Designing a nanobody against a glyoxalase family protein

The target is a glyoxalase family protein from Actinomycetota, or possibly one domain of it: MNDSGSSRSTVQGPPEDGLDINIDTDTAVALPPAPASGVGCRFPGRSAPGGATATLASMVFLQLTTIIVDDYDEAIHFFTHALGFELVEDSPAQSNDGRPKRWVVVRPPDAETGILLARADGDRQVSAIGDQHAGRVGFFLQVEDFESRYAHMRDAGVEFLTDPRTETYGRFVVFRDIAGNRWDLIEPVSPA

The starting nanobody, numbered sequentially along its chain, is: EVQLVESGGGLVQPGGSLRLSCVGSGRTSSIYYTGWYRQAPGQEPEFLARIRSGGKILYADSVKGRFTISRDLAKSTVYLQMDYLKPEDTAVYYCNARDDLSGELAWGQGTQVTVSS

Co-folded model of the target and the binder:
């Protein structure tokens, strides 16, 4: 798996390209991650009162993942209107050869991890639009109210590839984002 | 399953035109996209164009304006019209199709295009 020959392409900095991971979730039961208490490692109430000694904490997390798109504004509209994400950044940028680009980040409300919406640059990236994961489900969106979210996404015109289904650990449906990548929408069953 | 057969390749002079055909058979109703790639000897495969089931088309920048992808749904056929051909367009041309139900990618056998200066 030596598809890492591409260099960092942005002059303004963050790393290019997501890792090409073979996660087989379309044709087999994929286990959604159990809701981890680590998701709330930034939740309120963590500070110790009386703080003579602050505990040094090191936090490592996935800051951004990239979705390659053909149009910034269509993608922003999809993520903000259909999925309810926030547009957290939309700034001018340039490619290494000086062509105009934008630094566009969308993120679920209250999430730490965001999505960099990157317009395809060059034929290799164009070929990846909607196929970043070689036909597998590449993203898993956990929600609290599956029925309400599903109804909203249907009304917004989201393409669903399956009917909703129930498994031992939650409810699922497969949908396609504006670029064409496959997603699972998931409501996990709360631990008893 | 989906099977794909390319045709329409051949020898053409620079500045000429060719139209490639990709005929699908089998379970074609579940195809999400059909696309065209090419590969010259000793080079990596190169994406050219793709058309989705909903009709959205993507082109590689290197061929935009010279190549046109189209389809005839009744014949289960996808075409690549290639105009203003150059010696650099010499390659084996392949079509592929992504199946929406299985996620599998099917390839045709390829058709040779030679642009002789």
């Amino acid at each position: 798996m030596n598809d890492s020959g591409s260099s960092r392409s942005t002059v303004q900095g963050p790393p290019e390209d997501g890792l090409d991971i073979n996660i087989d979730t379309d044709t087999a039961v994929a286990l959604p991650p159990a809701p981890a208490s680590g998701v709330g490692c930034r939740f309120p109430g963590r500070s110790a009162p009386g703080g003579a000694t602050a505990t040094l904490a090191s936090m490592v997390f996935l800051q951004l993942t990239t979705i390659i798109v053909d149009d910034y504004d269509e993608a922003i509209h999809f993520f903000t209107h259909a999925l309810g994400f926030e547009l957290v950044e939309d700034s001018p940028a340039q490619s290494n050869d000086g062509r105009p680009k934008r630094w566009v980040v969308v993120r679920p409300p209250d999430a730490e991890t965001g999505i960099l919406l990157a317009r395809a640059d060059g034929d290799r990236q164009v070929s990846a639009i909607g196929d970043q994961h070689a036909g597998r489900v590449g993203f898993f969106l956990q929600v609290e109210d599956f029925e309400s979210r599903y109804a909203h996404m249907r009304d917004a015109g989201v393409e669903f590839l399956t009917d909703p289904r129930t498994e031992t650990y939650g409810r699922f449906v497969v949908f396609r984002d504006i670029a064409g990548n496959r997603w699972d929408l998931i409501e996990p069953v709360s631990p008893a | 399953e989906v099977q794909l057969v390319e045709s329409g390749g051949g020898l053409v002079q620079p500045g000429g035109s060719l139209r490639l055909s990709c005929v699908g058979s089998g379970r074609t109703s579940s195809i999400y996209y059909t696309g065209w790639y090419r590969q010259a000897p000793g080079q990596e495969p190169e994406f050219l164009a793709r058309i989705r089931s909903g009709g959205k088309i993507l082109y590689a920048d290197s061929v935009k304006g010279r190549f046109t992808i189209s389809r005839d749904l009744a014949k289960s056929t996808v075409y690549l019209q290639m105009d203003y051909l150059k010696p650099e367009d010499t390659a084996v041309y392949y079509c592929n199709a992504r199946d929406d139900l299985s996620g599998e990618l099917a390839w045709g056998q390829g058709t040779q295009v030679t642009v002789s200066s």

All structures and binding effects described here are computed predictions, and none has been measured.

Candidate 1. The swap K56Y, in the binder's CDR2, gives a poorer predicted binder. K56 forms a salt bridge with D70 in a target loop, which a neutral tyrosine cannot do. The variant has no reliable placement on the target, so its contacts are unknown, but losing the charge pair is a plausible cause. The starting design remains the parent sequence.

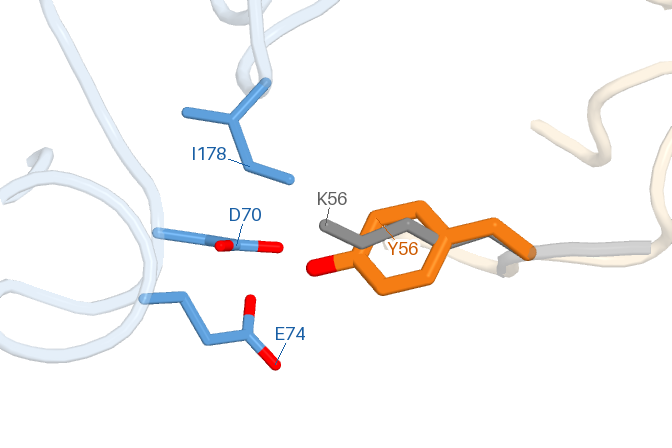
K56Y near target D70, E74 and I178, with the variant laid onto the earlier pose; in all close-ups the old side chain is gray, the new one orange and target residues blue. The close-ups each come from a single predicted structure, whose polar contacts are dashed; the discussion ignores those that don't recur across predictions.

Candidate 2. With R98Y in CDR3, predicted affinity decreases. The binder's R98 forms a salt bridge with target D131, and both hydrogen-bonds to the backbone of target A134 and rests against that residue. The tyrosine variant cannot be positioned with confidence. This acidic loop probably needs arginine's charge and flexible reach, and R98 stays.

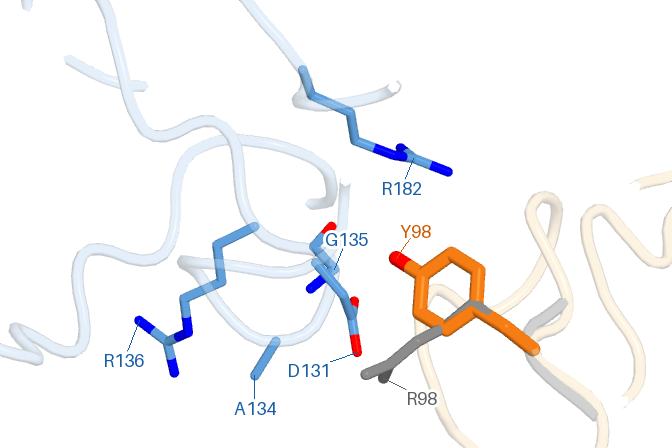
R98Y laid onto the earlier pose, with target D131, A134, G135, R136 and R182.

Candidate 3. Y32L in CDR1 and L58K in CDR2 are together predicted to be deleterious. In the parent sequence, Y32 lies against target R176, and L58 against target D70 and I129. Leucine lacks a flat ring to lay along an arginine, while lysine would bring a charge beside the nonpolar I129. With no dependable model of the complex, either could be responsible, and neither is kept.

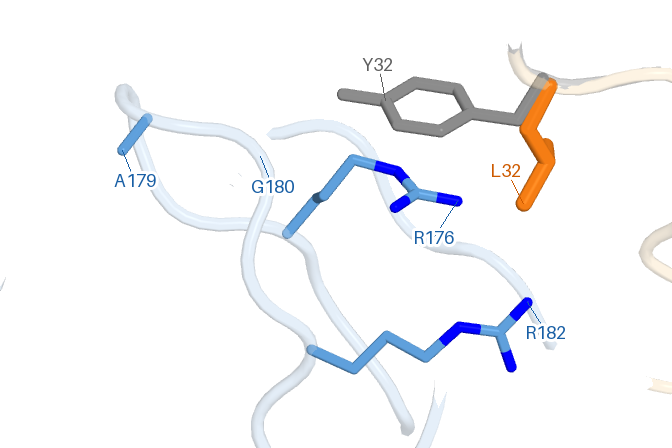
Y32L laid onto the earlier pose, with target R176, A179, G180 and R182.

Candidate 4. R50E, in CDR2, is expected to hurt. The binder's R50 donates hydrogen bonds to the backbone of target S127 and I129. Glutamate cannot donate to backbone carbonyls, and it would add negative charge near an already acidic surface. That reading is an inference, since the variant's binding mode is unresolved. The swap is dropped.

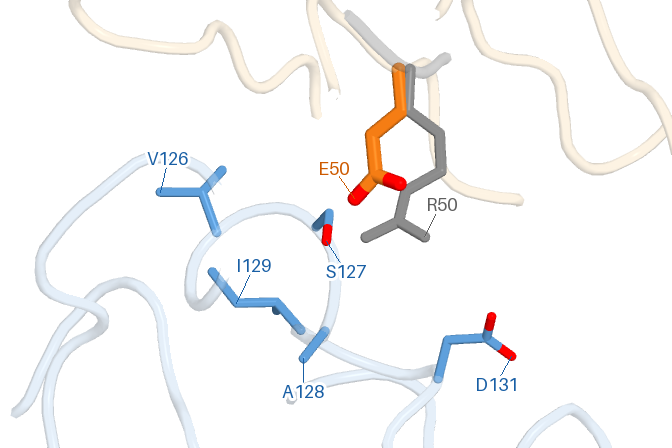
R50E laid onto the earlier pose, with target V126, S127, A128, I129 and D131.

Candidate 5. Predicted affinity increases with L58F. The binder's phenylalanine keeps leucine's contacts with target D70 and I129 and also reaches V126, on a target helix. The nanobody repositions, and its R50 loses the hydrogen bond to the I129 backbone. Fuller coverage of the nonpolar patch formed by V126 and I129 seems to outweigh that loss. This candidate becomes the parent sequence.

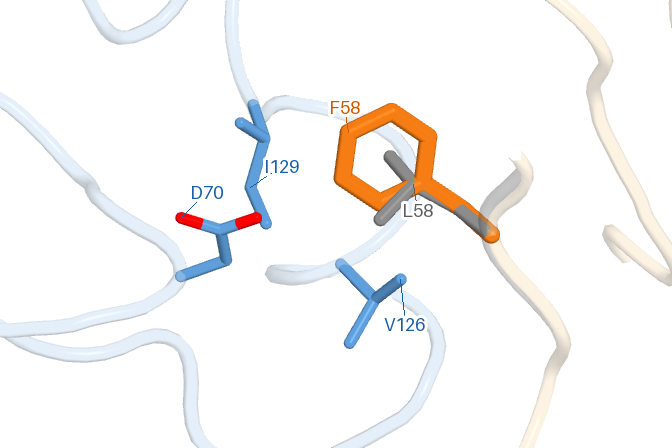
L58F with target D70, V126 and I129, the old binder laid onto the new pose.

Candidate 6. L105Y, in CDR3, makes a much poorer predicted binder. The binder's L105 only grazes target S9, and the tyrosine variant yields no trustworthy complex. So faint a contact does not explain so large a drop. The parent sequence keeps its leucine.

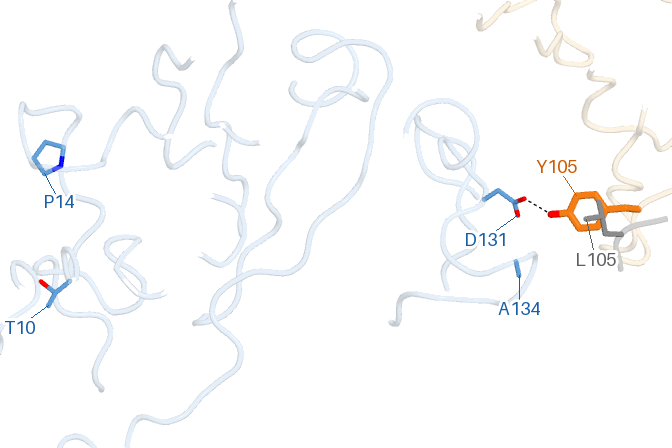
L105Y with target T10, P14, D131 and A134.

Candidate 7. R50K is predicted to be neutral. Like arginine, the binder's lysine sits against target S127 and hydrogen-bonds to its backbone, and it also restores the bond to the backbone of target I129. As the binder moves, however, its R52 loses a hydrogen bond to I129 and its S62 loses one to target D123. Gains and losses appear to cancel, and the swap is not adopted. Set beside R50E, this suggests that a positive hydrogen-bond donor matters more here than arginine itself.

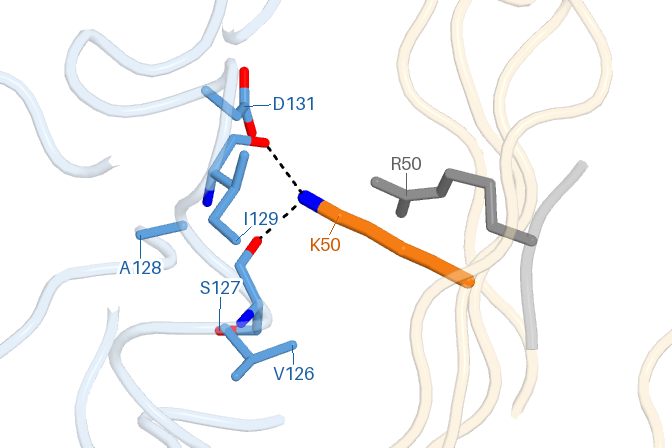
R50K with target V126, S127, A128, I129 and D131.

Candidate 8. When D99E and L101W are made together in CDR3, predicted affinity decreases sharply. Both original binder residues only brush target R182, and the variant cannot be placed reliably. Those light contacts do not account for the result. Larger side chains on either side of the binder's D100, which pairs with target R176 and R182, might disturb the loop that presents it. Both swaps are discarded.

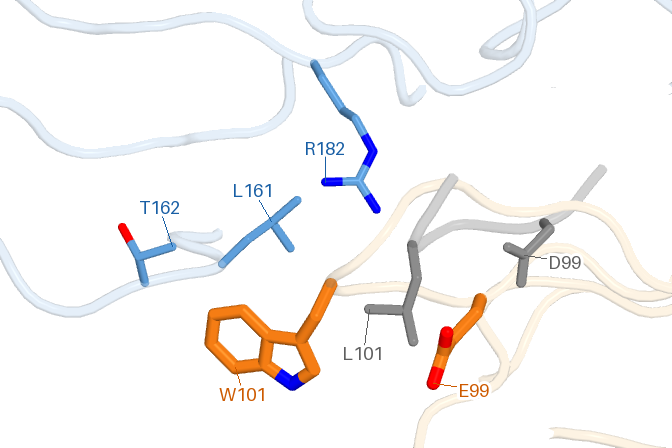
D99E and L101W with target L161, T162 and R182.

Candidate 9. R98G with D99N is predicted to be strongly deleterious. Glycine removes the whole binder side chain that pairs with target D131 and lies along A134 and G135. Asparagine removes the charge from a binder residue that scarcely meets target R182. No convincing complex emerges. The loss of R98 is the likelier cause, given candidate 2, but the effects are not separated. The parent sequence is unchanged.

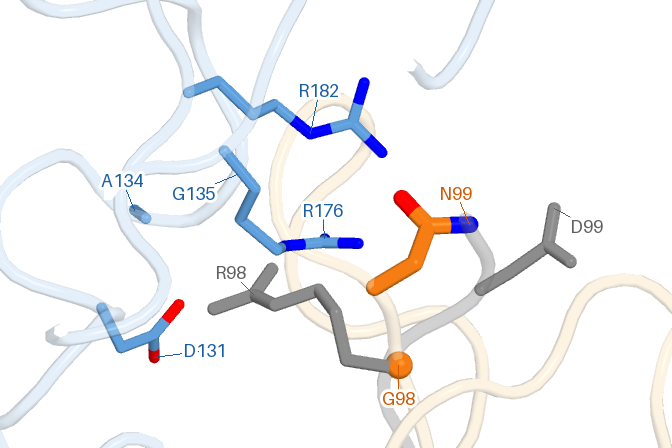
R98G and D99N laid onto the earlier pose, with target D131, A134, G135, R176 and R182.

Candidate 10. R52Q, in CDR2, leaves predicted affinity about the same. The binder's R52 hydrogen-bonds to the backbone of target I129 and A179, whereas the shorter glutamine makes only glancing contact with them. In the adjusted complex, binder Y32 gains contact with target G180 and binder R50 bonds to I129 again, while binder S62 lets go of target D123. The neighbors seem to compensate for the missing arginine. The swap is not carried forward.

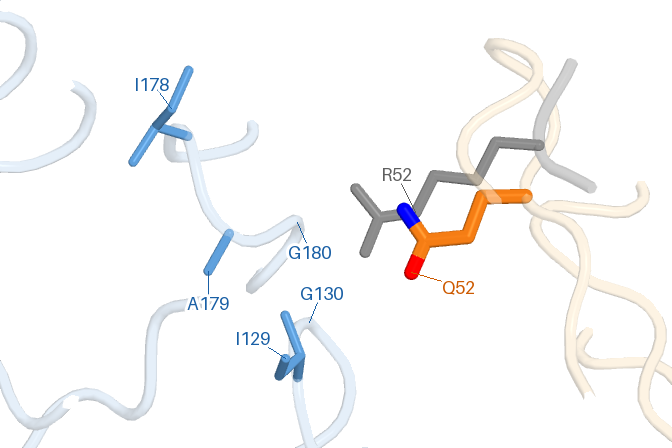
R52Q with target I129, G130, I178, A179 and G180.

Candidate 11. Combining Y32L with R98P is expected to hurt badly. The binder gives up the ring that rests on target R176 and the arginine that engages target D131, A134 and G135. Proline also restricts the backbone and could reshape CDR3. The variant's position on the target is uncertain, and the cost cannot be divided between the swaps. Neither is retained.

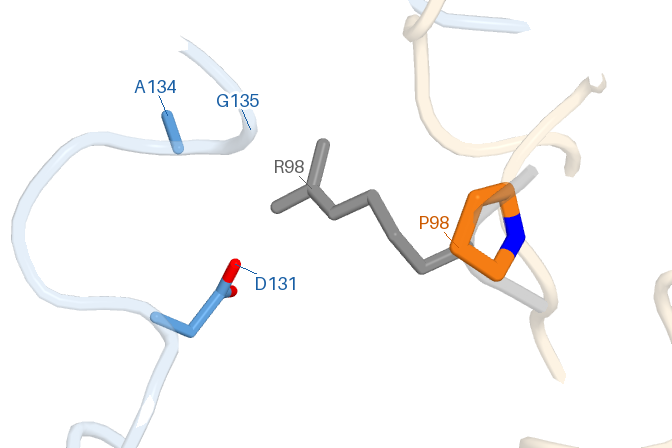
R98P laid onto the earlier pose, with target D131, A134 and G135.

Candidate 12. F58Y plus D99S gives a poorer predicted binder. The binder's Y58 touches target D70, V126 and I129 just as phenylalanine does, and its S99 is as marginal to target R182 as aspartate is. The binder shifts and its R52 loses the hydrogen bond to the I129 backbone. A hydroxyl may suit the nonpolar patch less well, or D99 may help shape CDR3, but the contacts do not decide between these ideas. The parent sequence stands.

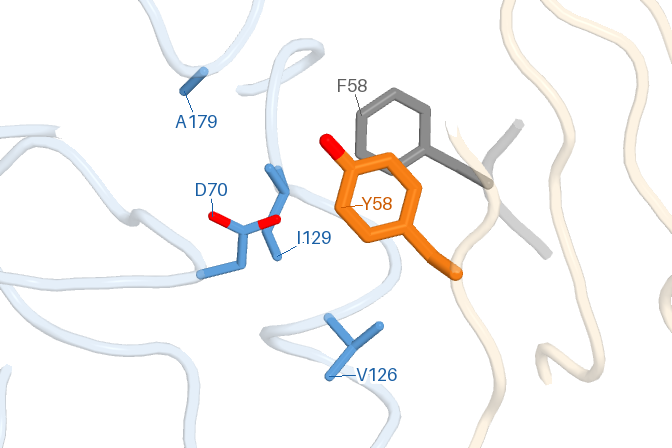
F58Y with target D70, V126, I129 and A179.

Candidate 13. Predicted affinity decreases with Y32F and D100S. In the parent sequence, D100 forms salt bridges with R176 and R182 on the target's strands and a backbone hydrogen bond to R182, although it also sits near the like-charged target E159. Serine cannot supply the charge, while phenylalanine at binder position 32 keeps the ring that faces R176. D100S is therefore the more natural suspect, but it is not tested alone and the variant has no well-defined placement. Both swaps are set aside.

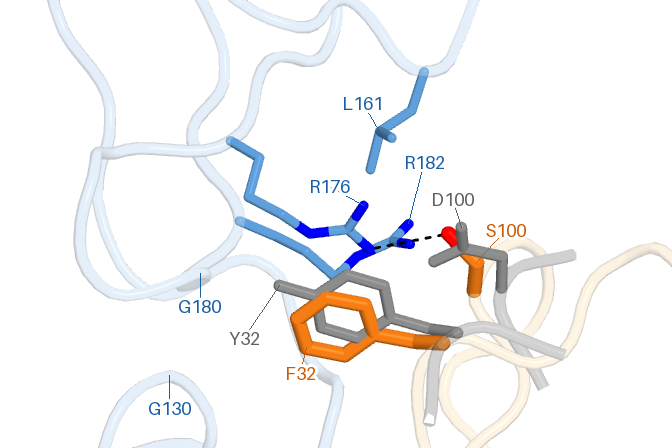
Y32F and D100S with target G130, L161, R176, G180 and R182.

Candidate 14. The pair Y32F and R52Y is predicted to be deleterious. The binder's F32 still lies against target R176 and adds G180. Its Y52 keeps the hydrogen bond to the backbone of target I129 but loses the one to A179. The binder also reorients, which ends the bond from its S62 to target D123 and takes its E46 away from that like charge. A rigid ring may fit position 52 poorly, though Y32F could contribute too. The pair is not kept.

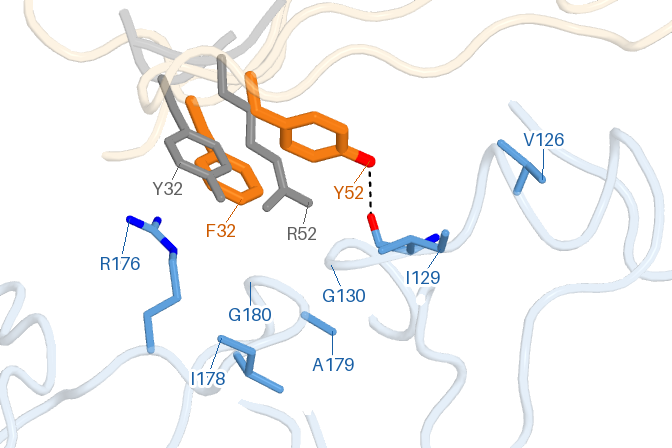
Y32F and R52Y with target V126, I129, G130, R176, I178, A179 and G180.

Candidate 15. Y33F in CDR1, together with L101R in CDR3, gives a better predicted binder. The binder's F33 stays against target D131 but lacks tyrosine's hydrogen bond to it. Its R101 has no lasting target contact, where leucine just reached R182, and a change in seating costs binder S62 its bond to target D123. These losses do not explain the gain. Added positive charge may suit the target's acidic surface, but neither swap can be credited alone. Both enter the parent sequence.

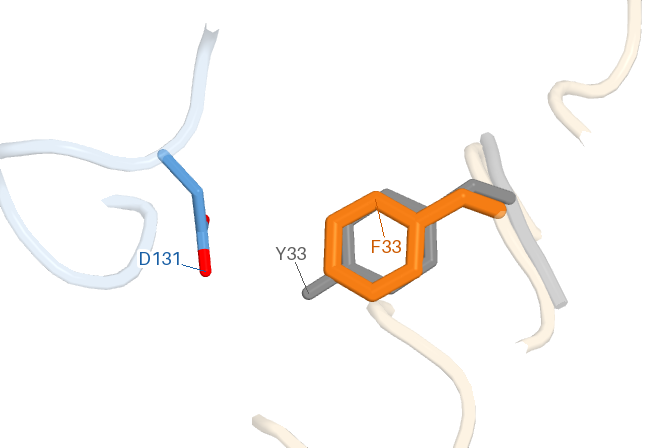
Y33F with target D131.

Candidate 16. R50K and R52Q, now combined, are predicted to be beneficial. The binder's K50 keeps the contact and backbone hydrogen bond with target S127 and takes over the bond to the I129 backbone from position 52. Its Q52 holds the bond to the backbone of target A179, and as the binder resettles, its Y32 gains contact with target G180. Replacing neighboring arginines with smaller donors may relieve crowding and charge repulsion. Each swap was neutral alone on an earlier parent sequence, so the benefit could come from the pairing or from the new background. This candidate becomes the parent sequence.

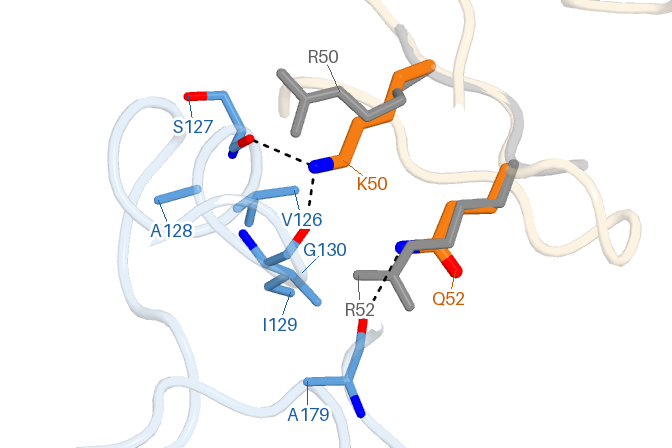
R50K and R52Q with target V126, S127, A128, I129, G130 and A179, the old binder laid onto the new pose.

Candidate 17. D99L is expected to hurt. The binder's D99 has no persistent target contact, and leucine only skims target R182, yet the interface rearranges. Binder D100 loses its salt bridge with target R176, which instead hydrogen-bonds to binder S53. Binder F58 leaves target V126, and binder Y32 trades its close fit against target G180 for a hydrogen bond to that residue's backbone. D99 may thus act indirectly, by holding CDR3 in shape, and it is retained.

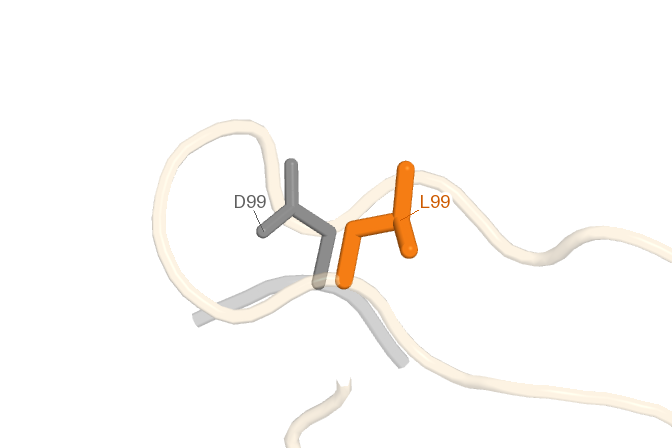
D99L, with no target residue close enough to be drawn.

Candidate 18. With Y32Q and D100S, predicted affinity decreases. The binder's Q32 hydrogen-bonds to the backbone of target G130 but gives up tyrosine's contacts with R176 and G180. Its S100 keeps the backbone hydrogen bond to target R182 and loses the salt bridges to R176 and R182. The binder moves and its S53 bonds to R176, but neutral hydrogen bonds apparently do not make up for the ring and the charge together. The parent sequence stays as it is.

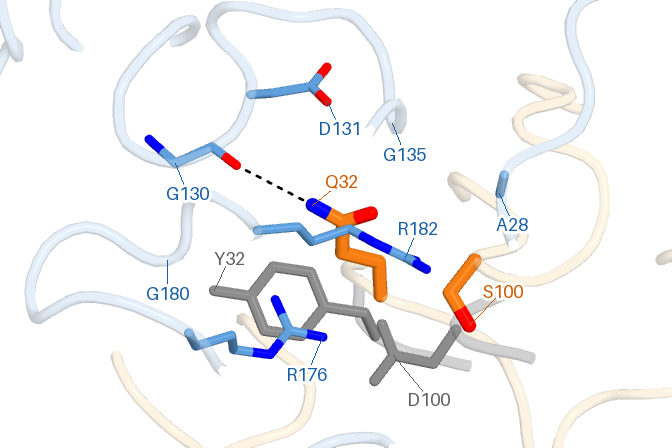
Y32Q and D100S with target A28, G130, D131, G135, R176, G180 and R182.

The best design overall is candidate 16, which carries Y33F, R50K, R52Q, L58F and L101R. It is a far better predicted binder than the starting nanobody, and its modelled interface is moderately confident. Its sequence is: EVQLVESGGGLVQPGGSLRLSCVGSGRTSSIYFTGWYRQAPGQEPEFLAKIQSGGKIFYADSVKGRFTISRDLAKSTVYLQMDYLKPEDTAVYYCNARDDRSGELAWGQGTQVTVSS

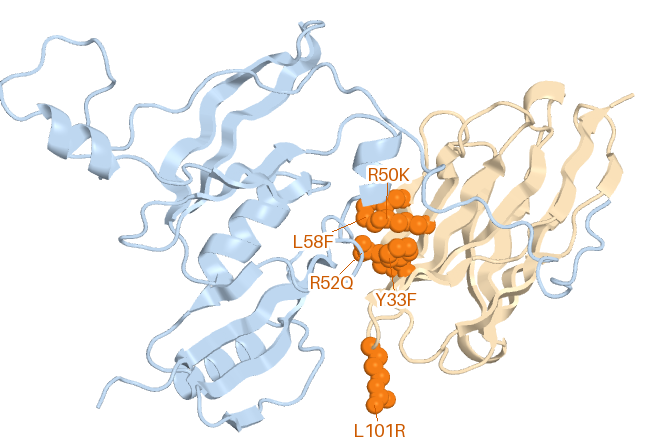
The whole final complex, with the target pale blue, the binder pale orange and the side chains that differ from the start as orange spheres.

For this target, the predictions favor matched charges at several separate sites. Binder K56 pairs with target D70 and E74, binder R98 with target D131, and binder D100 with target R176 and R182. Every candidate that removes one of these charges is a poorer predicted binder, although only positions 56 and 98 are tested singly.

The predictions also favor aromatic rings for close packing. The clearest case is binder F58 over target V126 and I129. Binder Y32 covers target R176 and G180, binder F33 meets target D131, and the untested framework residue F47 lies along target D123, V126 and S127. The target's exposed backbone at S127, I129 and A179 is best served by flexible hydrogen-bond donors, with lysine at binder position 50 and glutamine at 52, introduced together.

The predictions argue against an acid at binder position 50 and against tyrosine in place of K56, R98 or L105. They also favor leaving binder D99 alone, since every candidate that changes it fares worse even though it hardly meets the target. Binder R101 is worth keeping with F33, as their predicted benefit is seen only as a pair.